# A nanobody against the strands of a UbiC-associated domain

This site poses a problem of mixed chemistry. Its strands carry valines, leucines and isoleucines close to arginines and glutamates, so a binder has to cover greasy surface while accommodating the charges beside it. The target is a UbiC transcription regulator-associated domain-containing protein from Pigmentiphaga sp. NML080357, possibly just one domain of it.

Target sequence: MMRRLHSRDGHPYLAARFVLDRELFKQGPPKRFRHEATLPILHELAGKRIAQANQVMTIGSADREMAALLELPLNAPVAHVVRRAIDTSGKLIYVGEGIYRGDSVRLEIALI

Starting nanobody (VHH): EVQLVESGGGLVQAGGSLRLSCVASGIGSSLRVMAWYRQPPGNERDWVATIVQDEPYYADSVKGRFTVSRDNAKNTLYLQMNSLEPEDTATYYCWDILKNIWGQGTLVTVSS

Computed backbone of the complex, before any changes:
Amino acid sequence: MMRRLHSRDGHPYLAARFVLDRELFKQGPPKRFRHEATLPILHELAGKRIAQANQVMTIGSADREMAALLELPLNAPVAHVVRRAIDTSGKLIYVGEGIYRGDSVRLEIALI
Amino acid sequence: EVQLVESGGGLVQAGGSLRLSCVASGIGSSLRVMAWYRQPPGNERDWVATIVQDEPYYADSVKGRFTVSRDNAKNTLYLQMNSLEPEDTATYYCWDILKNIWGQGTLVTVSS
Repeated sequence: MMRRLHSRDGHPYLAARFVLDRELFKQGPPKRFRHEATLPILHELAGKRIAQANQVMTIGSADREMAALLELPLNAPVAHVVRRAIDTSGKLIYVGEGIYRGDSVRLEIALI
Repeated sequence: EVQLVESGGGLVQAGGSLRLSCVASGIGSSLRVMAWYRQPPGNERDWVATIVQDEPYYADSVKGRFTVSRDNAKNTLYLQMNSLEPEDTATYYCWDILKNIWGQGTLVTVSS
């Protein structure tokens, strides 16, 4: 299980934790997971074995721990993002959650 | 501060059923990403089941016999265990993956 804090311009905007399938990463996760986006690295290492990867985003309020880590007021808006990936046999190979500052999230969806 | 308390363990005959409960207390508990692990006597902890939001995932050894579920109103995670076998004898732990908090465990003993 890994935890990391991402920053932009010296200000943290994301606190993330993830758990990896032990068989895929017997020696532990590569050092790259500390500094790079998790899903592209997982796709590179697991590639054709990934059958699905999904994300659910929920808007919430920062609790005391998240407010301190993200340098936000208590109850400031945050986005809770839960991601998971399964392999072609239906086995869970990755699960992670990130909590983003509300002011660092922009979602654009093309409707046509 | 989140705390997890397991209950529902006990002695049961092979072929029987038990339902384990994991009650979360404290501010910030969401139960969005939770797992059940078990530690057989003298062995390492083994993964049993994970629930990601509403999606359950199971170890091969328990598929079809165990069901994980969650009651958000009661802030409780459940593990329904059916068709129990002596090999299911273990201390069962719930784990809040995102908070990295474990319960103290509940002992299940399955007799022949």

All structures and binding effects here are computed, not measured. Numbering runs sequentially along each chain rather than following an antibody scheme. Substitutions are always in the binder, and each mutant is built on the running best and compared with it.

## CDR3 and the central strands

The first mutant combines V to I at position 52, in CDR2, with I to F at position 97, in CDR3. Binder V52 rests on target R84 and V95, while I97 only grazes target M1 and V19. This variant is predicted to bind more strongly, and both substitutions enter the running best.

The pose shifts, and I52 adds target L92. F97 lies against target R17, F18, V19, V95 and E97, with a backbone hydrogen bond to R17. Fuller packing is a plausible reason, though neither substitution can be credited alone.

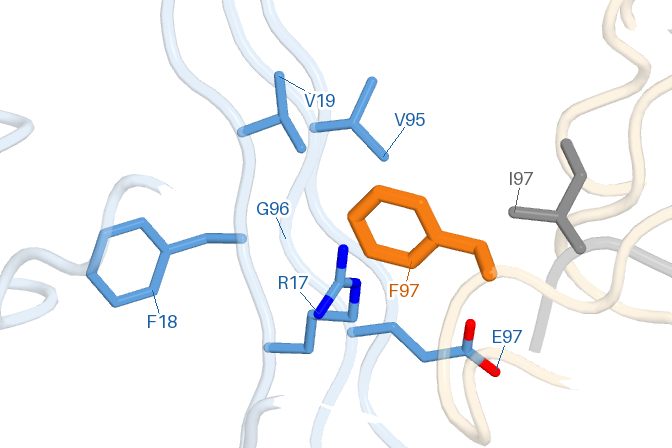
I to F at position 97 beside target R17, F18, V19, V95 and E97, with the old side chain gray, the new one orange and target residues blue. Dashes in these pictures mark polar contacts in a single prediction; only those that persist from model to model count as bonds in the text.

Next comes N to D at position 100, where the asparagine touches target M1 and R17. After this substitution, the predicted affinity is about the same, so N100 stays. The aspartate forms a salt bridge with R17 and loses M1. The new ion pair may only just repay the cost of stripping water from its charges.

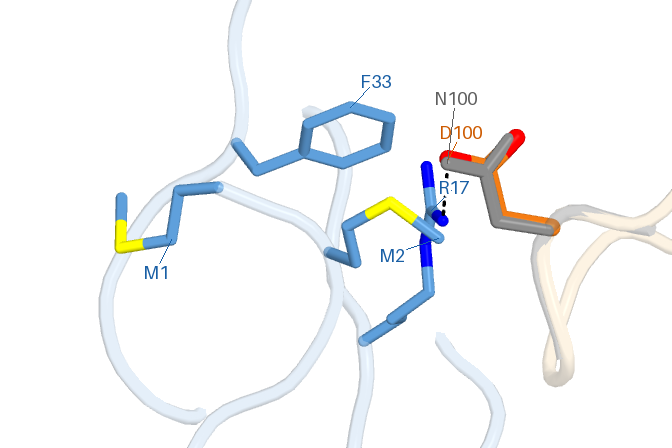
N to D at position 100, with target M1 and R17.

Binder L98 packs against target E97 and I99. L to N at position 98 gives a worse binder in the prediction. In a shifted pose, the asparagine hydrogen-bonds to target E97 and, through backbone, to R17, but loses I99. Nonpolar cover here seems worth more than added hydrogen bonds.

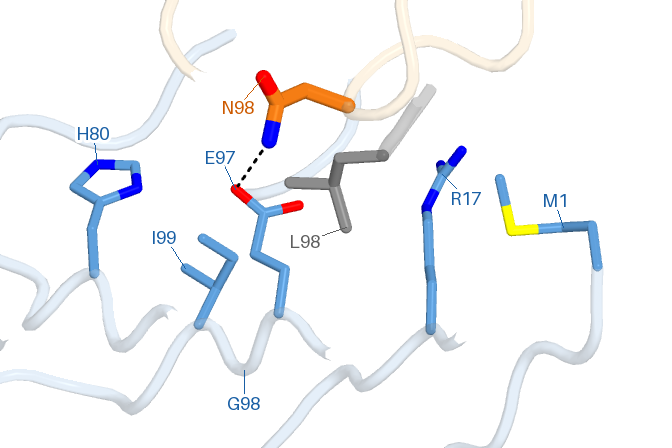
L to N at position 98, with target R17, E97 and I99.

F to Q at position 97 replaces the ring lying across target R17, F18, V19, V95 and E97. For computed binding, it is roughly neutral, and F97 is kept. The pose moves, and the glutamine hydrogen-bonds to the backbone of target R17 and V95 while packing on V19 and V95. Those bonds apparently make up for the ring.

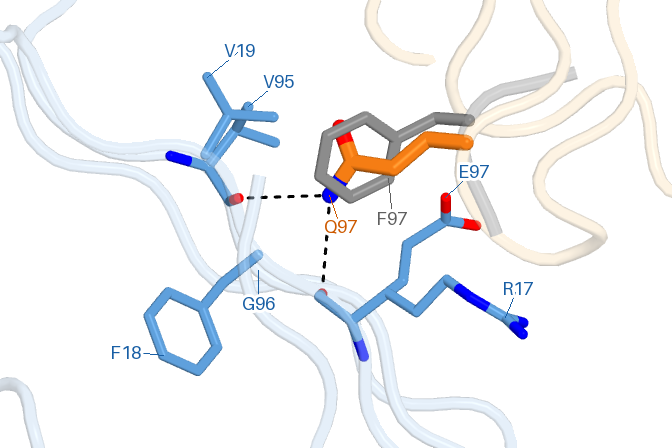
F to Q at position 97, with target R17, V19 and V95.

## Contacts across the three loops

S to R at position 30 alters a CDR1 residue that merely brushes target H80. The variant is expected to bind more strongly, and R30 joins the running best. The arginine finds no steady partner on the target, so the contacts do not explain the gain.

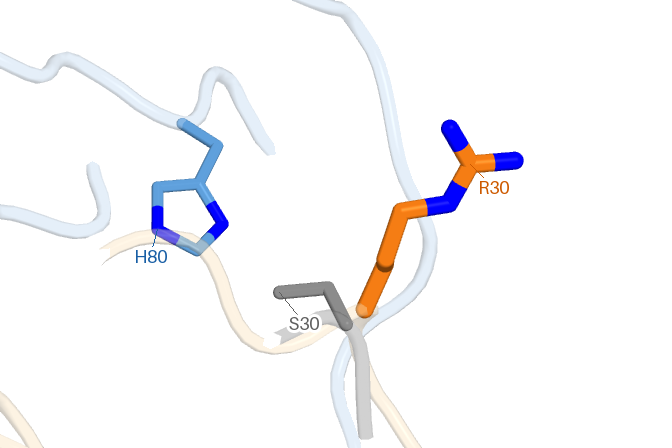
S to R at position 30, with target H80.

In CDR2, Y57 hydrogen-bonds to target R84 and lies on I86 and L92. After Y to S at position 57, the modelled affinity is lower. The serine only skims target R22. It is presumably too short to cover the nonpolar pair or bring its hydroxyl to R84.

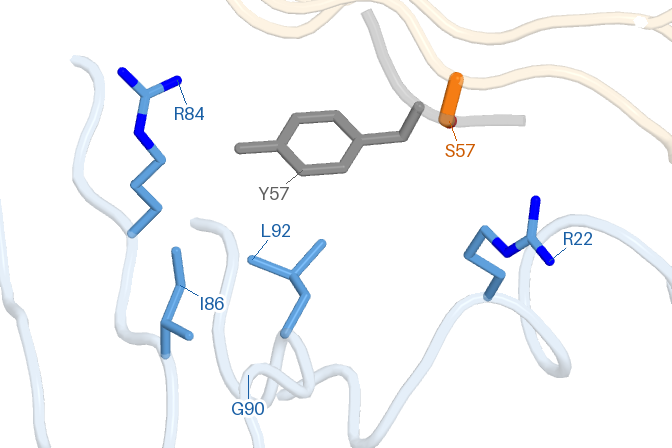
Y to S at position 57, with target R22, R84, I86 and L92.

I to L at position 27 is paired with L to S at position 98. I27 has only a glancing contact with target D63, whereas L98 packs on target E97 and I99 and makes a backbone hydrogen bond to R17. The prediction is a far worse binder.

The pose shifts, and L27 has no stable contact. S98 keeps the backbone bond and hydrogen-bonds to target E97, but gives up the packing. This echoes the asparagine at 98, although position 27 may share the blame.

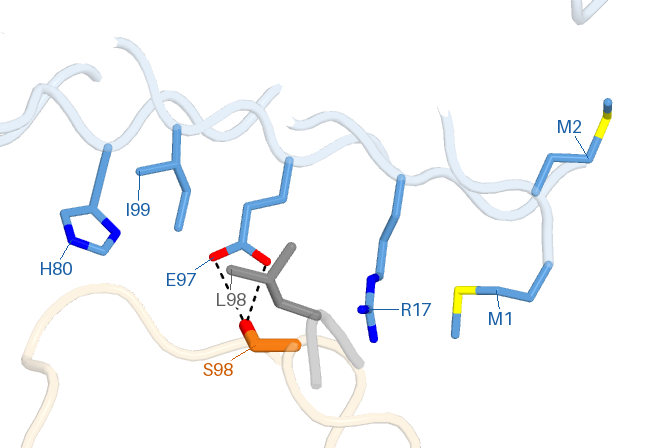
L to S at position 98, with target R17, E97 and I99.

F to E at position 97 removes the ring from target R17, F18, V19, V95 and E97, and from F33, which it now also reaches. For predicted binding, this is strongly detrimental. No reliable pose emerges, so there are no new contacts to read. Since the similarly shaped glutamine is tolerated, the likely trouble is a negative charge among nonpolar residues and beside target E97.

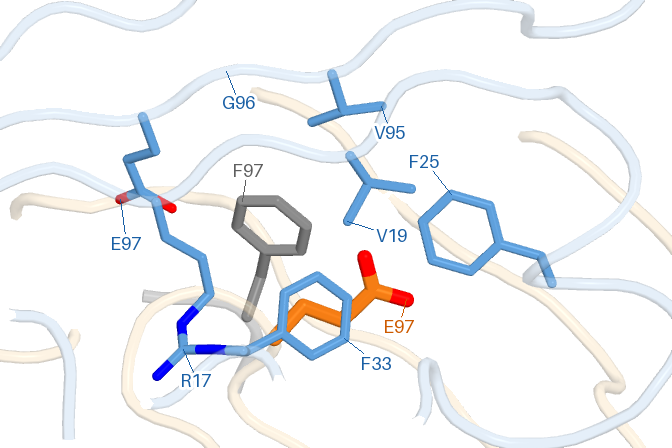
F to E at position 97, overlaid on the earlier pose, with target R17, V19, V95 and E97.

F to V at position 97 puts a small hydrophobe in place of the same ring. This variant is predicted to bind far less strongly, and it too lacks a trustworthy pose. Valine may be too short: even the original isoleucine hardly meets the target, while phenylalanine and glutamine both reach its strands.

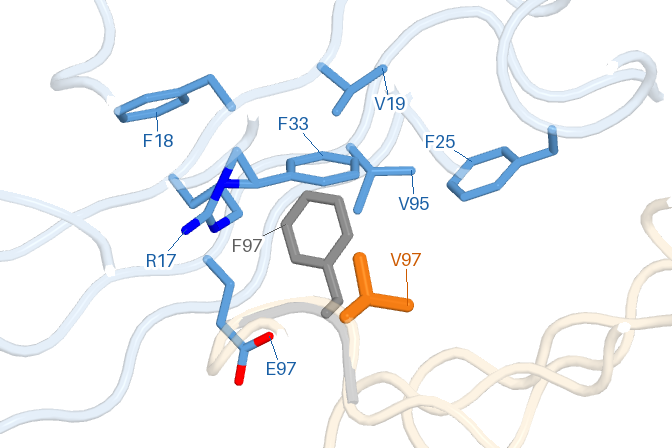
F to V at position 97, overlaid on the earlier pose, with target R17, V19, F33 and V95.

## CDR1 and CDR2 around target H80 to V95

S to D at position 29 changes another serine that lightly touches target H80. Afterwards the computed affinity is essentially unchanged, and S29 remains. The aspartate makes no lasting contact, suggesting that this position lies outside the working interface.

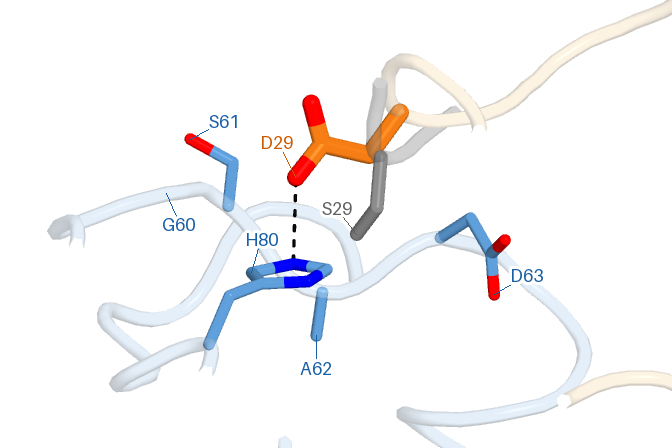
S to D at position 29, with target S61, D63 and H80.

Binder Q53 rests on target V82. Q to D at position 53 yields a better predicted binder, and D53 is carried forward. The aspartate itself only grazes target V56, but binder R32 now packs on V56 and hydrogen-bonds to the backbone of target V56 and H80. The benefit looks indirect: a shorter, acidic neighbour may make room for the arginine or help orient it.

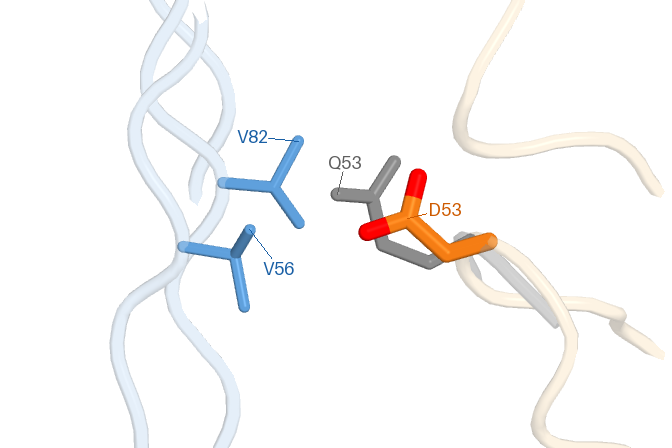
Q to D at position 53, with target V56 and V82.

The next mutant has R to E at position 32 and D to S at position 53. Besides those backbone bonds, R32 hydrogen-bonds to target T58 and packs on V56, H80 and V82, while D53 skims V56. For modelled binding, the pair is detrimental.

E32 retains only the packing on target H80 and V82, and S53 has no steady contact, though binder R30 now engages H80. Glutamate cannot donate arginine's hydrogen bonds, which may explain the loss, but the two substitutions are not separated.

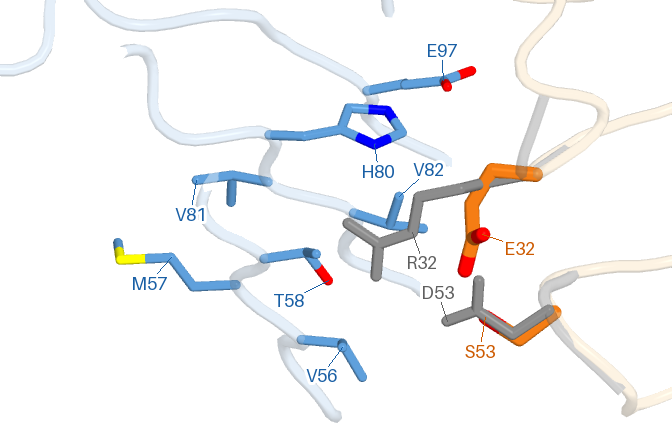
R to E at position 32 and D to S at position 53, with target V56, T58, H80 and V82.

T to Y at position 50 enlarges a residue that scarcely meets target L92. The variant is expected to bind about as strongly, and T50 stays. The tyrosine packs on target L92 and V95, but the pose shifts and binder V33 loses V95. One contact seems to be traded for another.

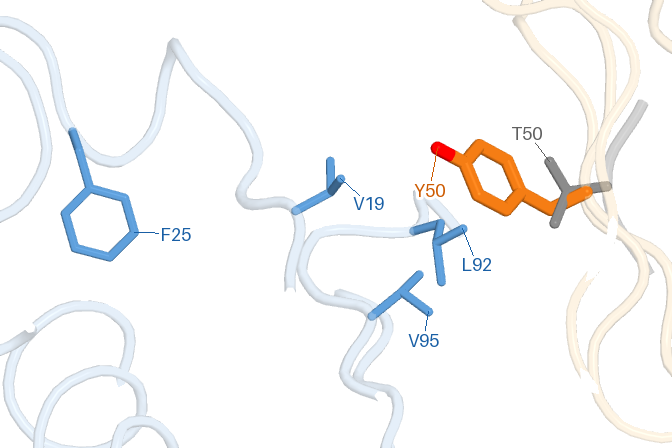
T to Y at position 50, with target L92 and V95.

Binder I52 sits on target R84, L92 and V95. After I to F at position 52, the predicted affinity is lower. The ring keeps R84 and V95 and reaches target V82 and R83, but leaves L92. Binder R32 also loses its hold on target V56, so the extra bulk probably disturbs a useful neighbour.

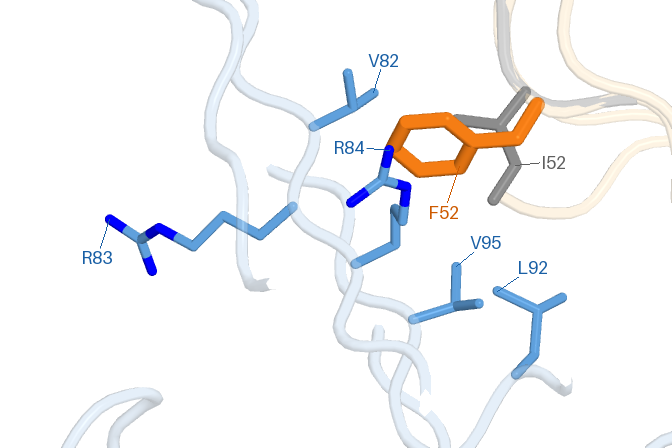
I to F at position 52, with target V82, R83, R84, L92 and V95.

R to K at position 32 keeps the charge of the residue that hydrogen-bonds to target V56, T58 and H80. The computed result is a worse binder. Like glutamate, lysine packs on target H80 and V82 without those bonds. What matters is likely arginine's broad guanidinium group, which can donate in several directions at once.

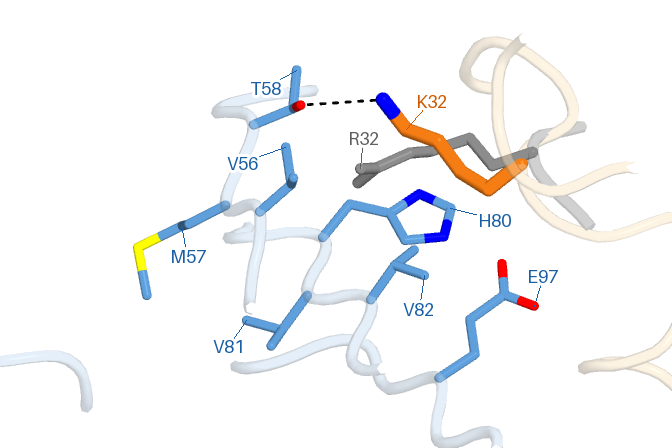
R to K at position 32, with target V56, T58, H80 and V82.

Y to G at position 57 removes the side chain that spans target R84, I86 and L92. For predicted binding, this is severely detrimental, and no dependable pose is found. Like serine, glycine cannot cover the patch, and it may also loosen the loop.

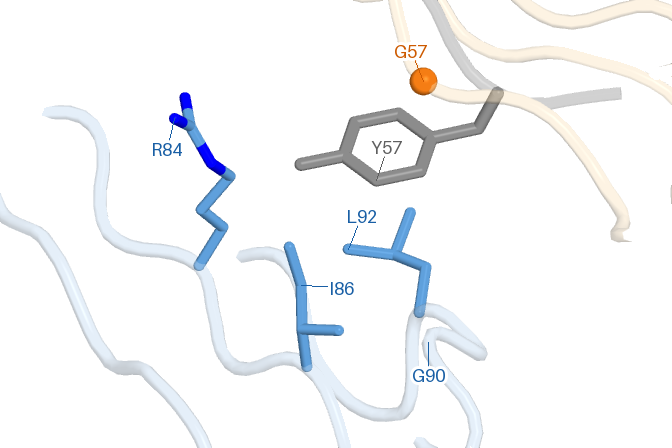
Y to G at position 57, with target R84, I86 and L92.

I to R at position 52 replaces the hydrophobe lying on target R84, L92 and V95. This variant is predicted to bind much less strongly, and its placement on the target is uncertain. A long, positive side chain would presumably crowd the spot, as phenylalanine seems to, and repel R84 as well.

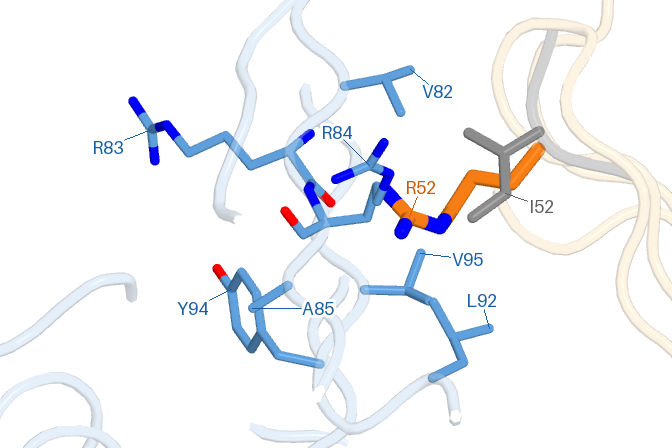
I to R at position 52, overlaid on the earlier pose, with target R84, L92 and V95.

R to V at position 30 swaps a residue now in faint contact with target H80. After the swap, the modelled affinity is about the same, and R30 is retained. Valine touches H80 just as faintly, so the earlier gain over serine is unlikely to depend on positive charge.

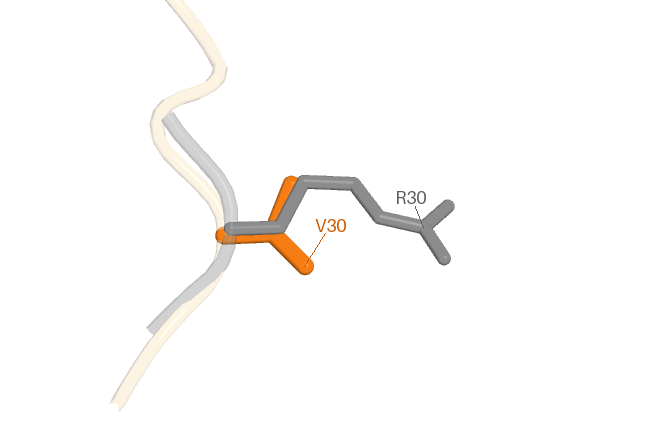
R to V at position 30, with no target residue near enough to draw.

Binder V33 nestles against target V82, V95 and E97. V to W at position 33 gives a far worse binder in the prediction, with no credible pose. The indole is probably too large for the space that valine fills.

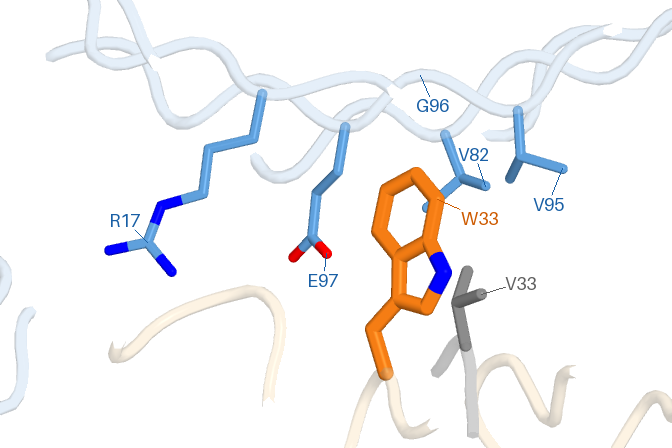
V to W at position 33, with target R17, V82, V95 and E97.

## What this surface asks of a binder

The overall best carries S to R at position 30, V to I at position 52, Q to D at position 53 and I to F at position 97. It is predicted to bind far better than the start, with moderate confidence in the modelled interface.

Final sequence: EVQLVESGGGLVQAGGSLRLSCVASGIGSRLRVMAWYRQPPGNERDWVATIIDDEPYYADSVKGRFTVSRDNAKNTLYLQMNSLEPEDTATYYCWDFLKNIWGQGTLVTVSS

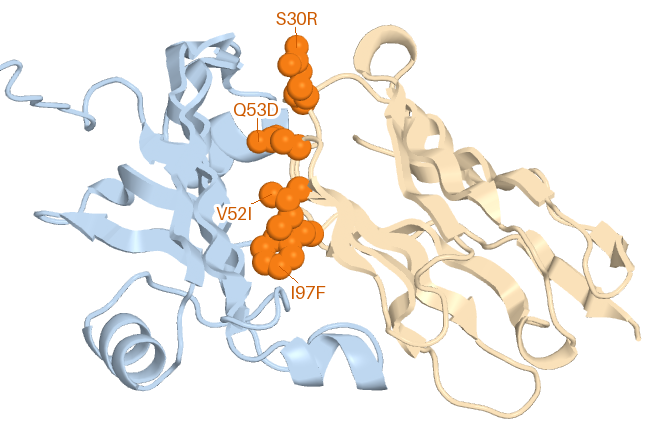
The final complex, with the target pale blue, the binder pale orange and side chains that differ from the start as orange spheres.

The predictions favor close-fitting nonpolar cover on the target's strands: a small side chain at binder position 33, isoleucine at 52, leucine at 98, and tyrosine at 57 to span target R84, I86 and L92. Position 97 appears to need an uncharged residue with reach, either phenylalanine or glutamine.

On the polar side, they favor arginine at binder position 32, bonded to target V56, T58 and H80, with aspartate at 53. Binder E55 forms a salt bridge with target R84, and binder K99 with target D63 and E65, though neither is tested by substitution. Binder positions 29, 30, 50 and 100 each tolerate an alternative.

The predictions argue against extra bulk at binder positions 33 and 52, short side chains at 57 and 97, small polar residues at 98, lysine at 32, and like charges brought up against target R84 or E97.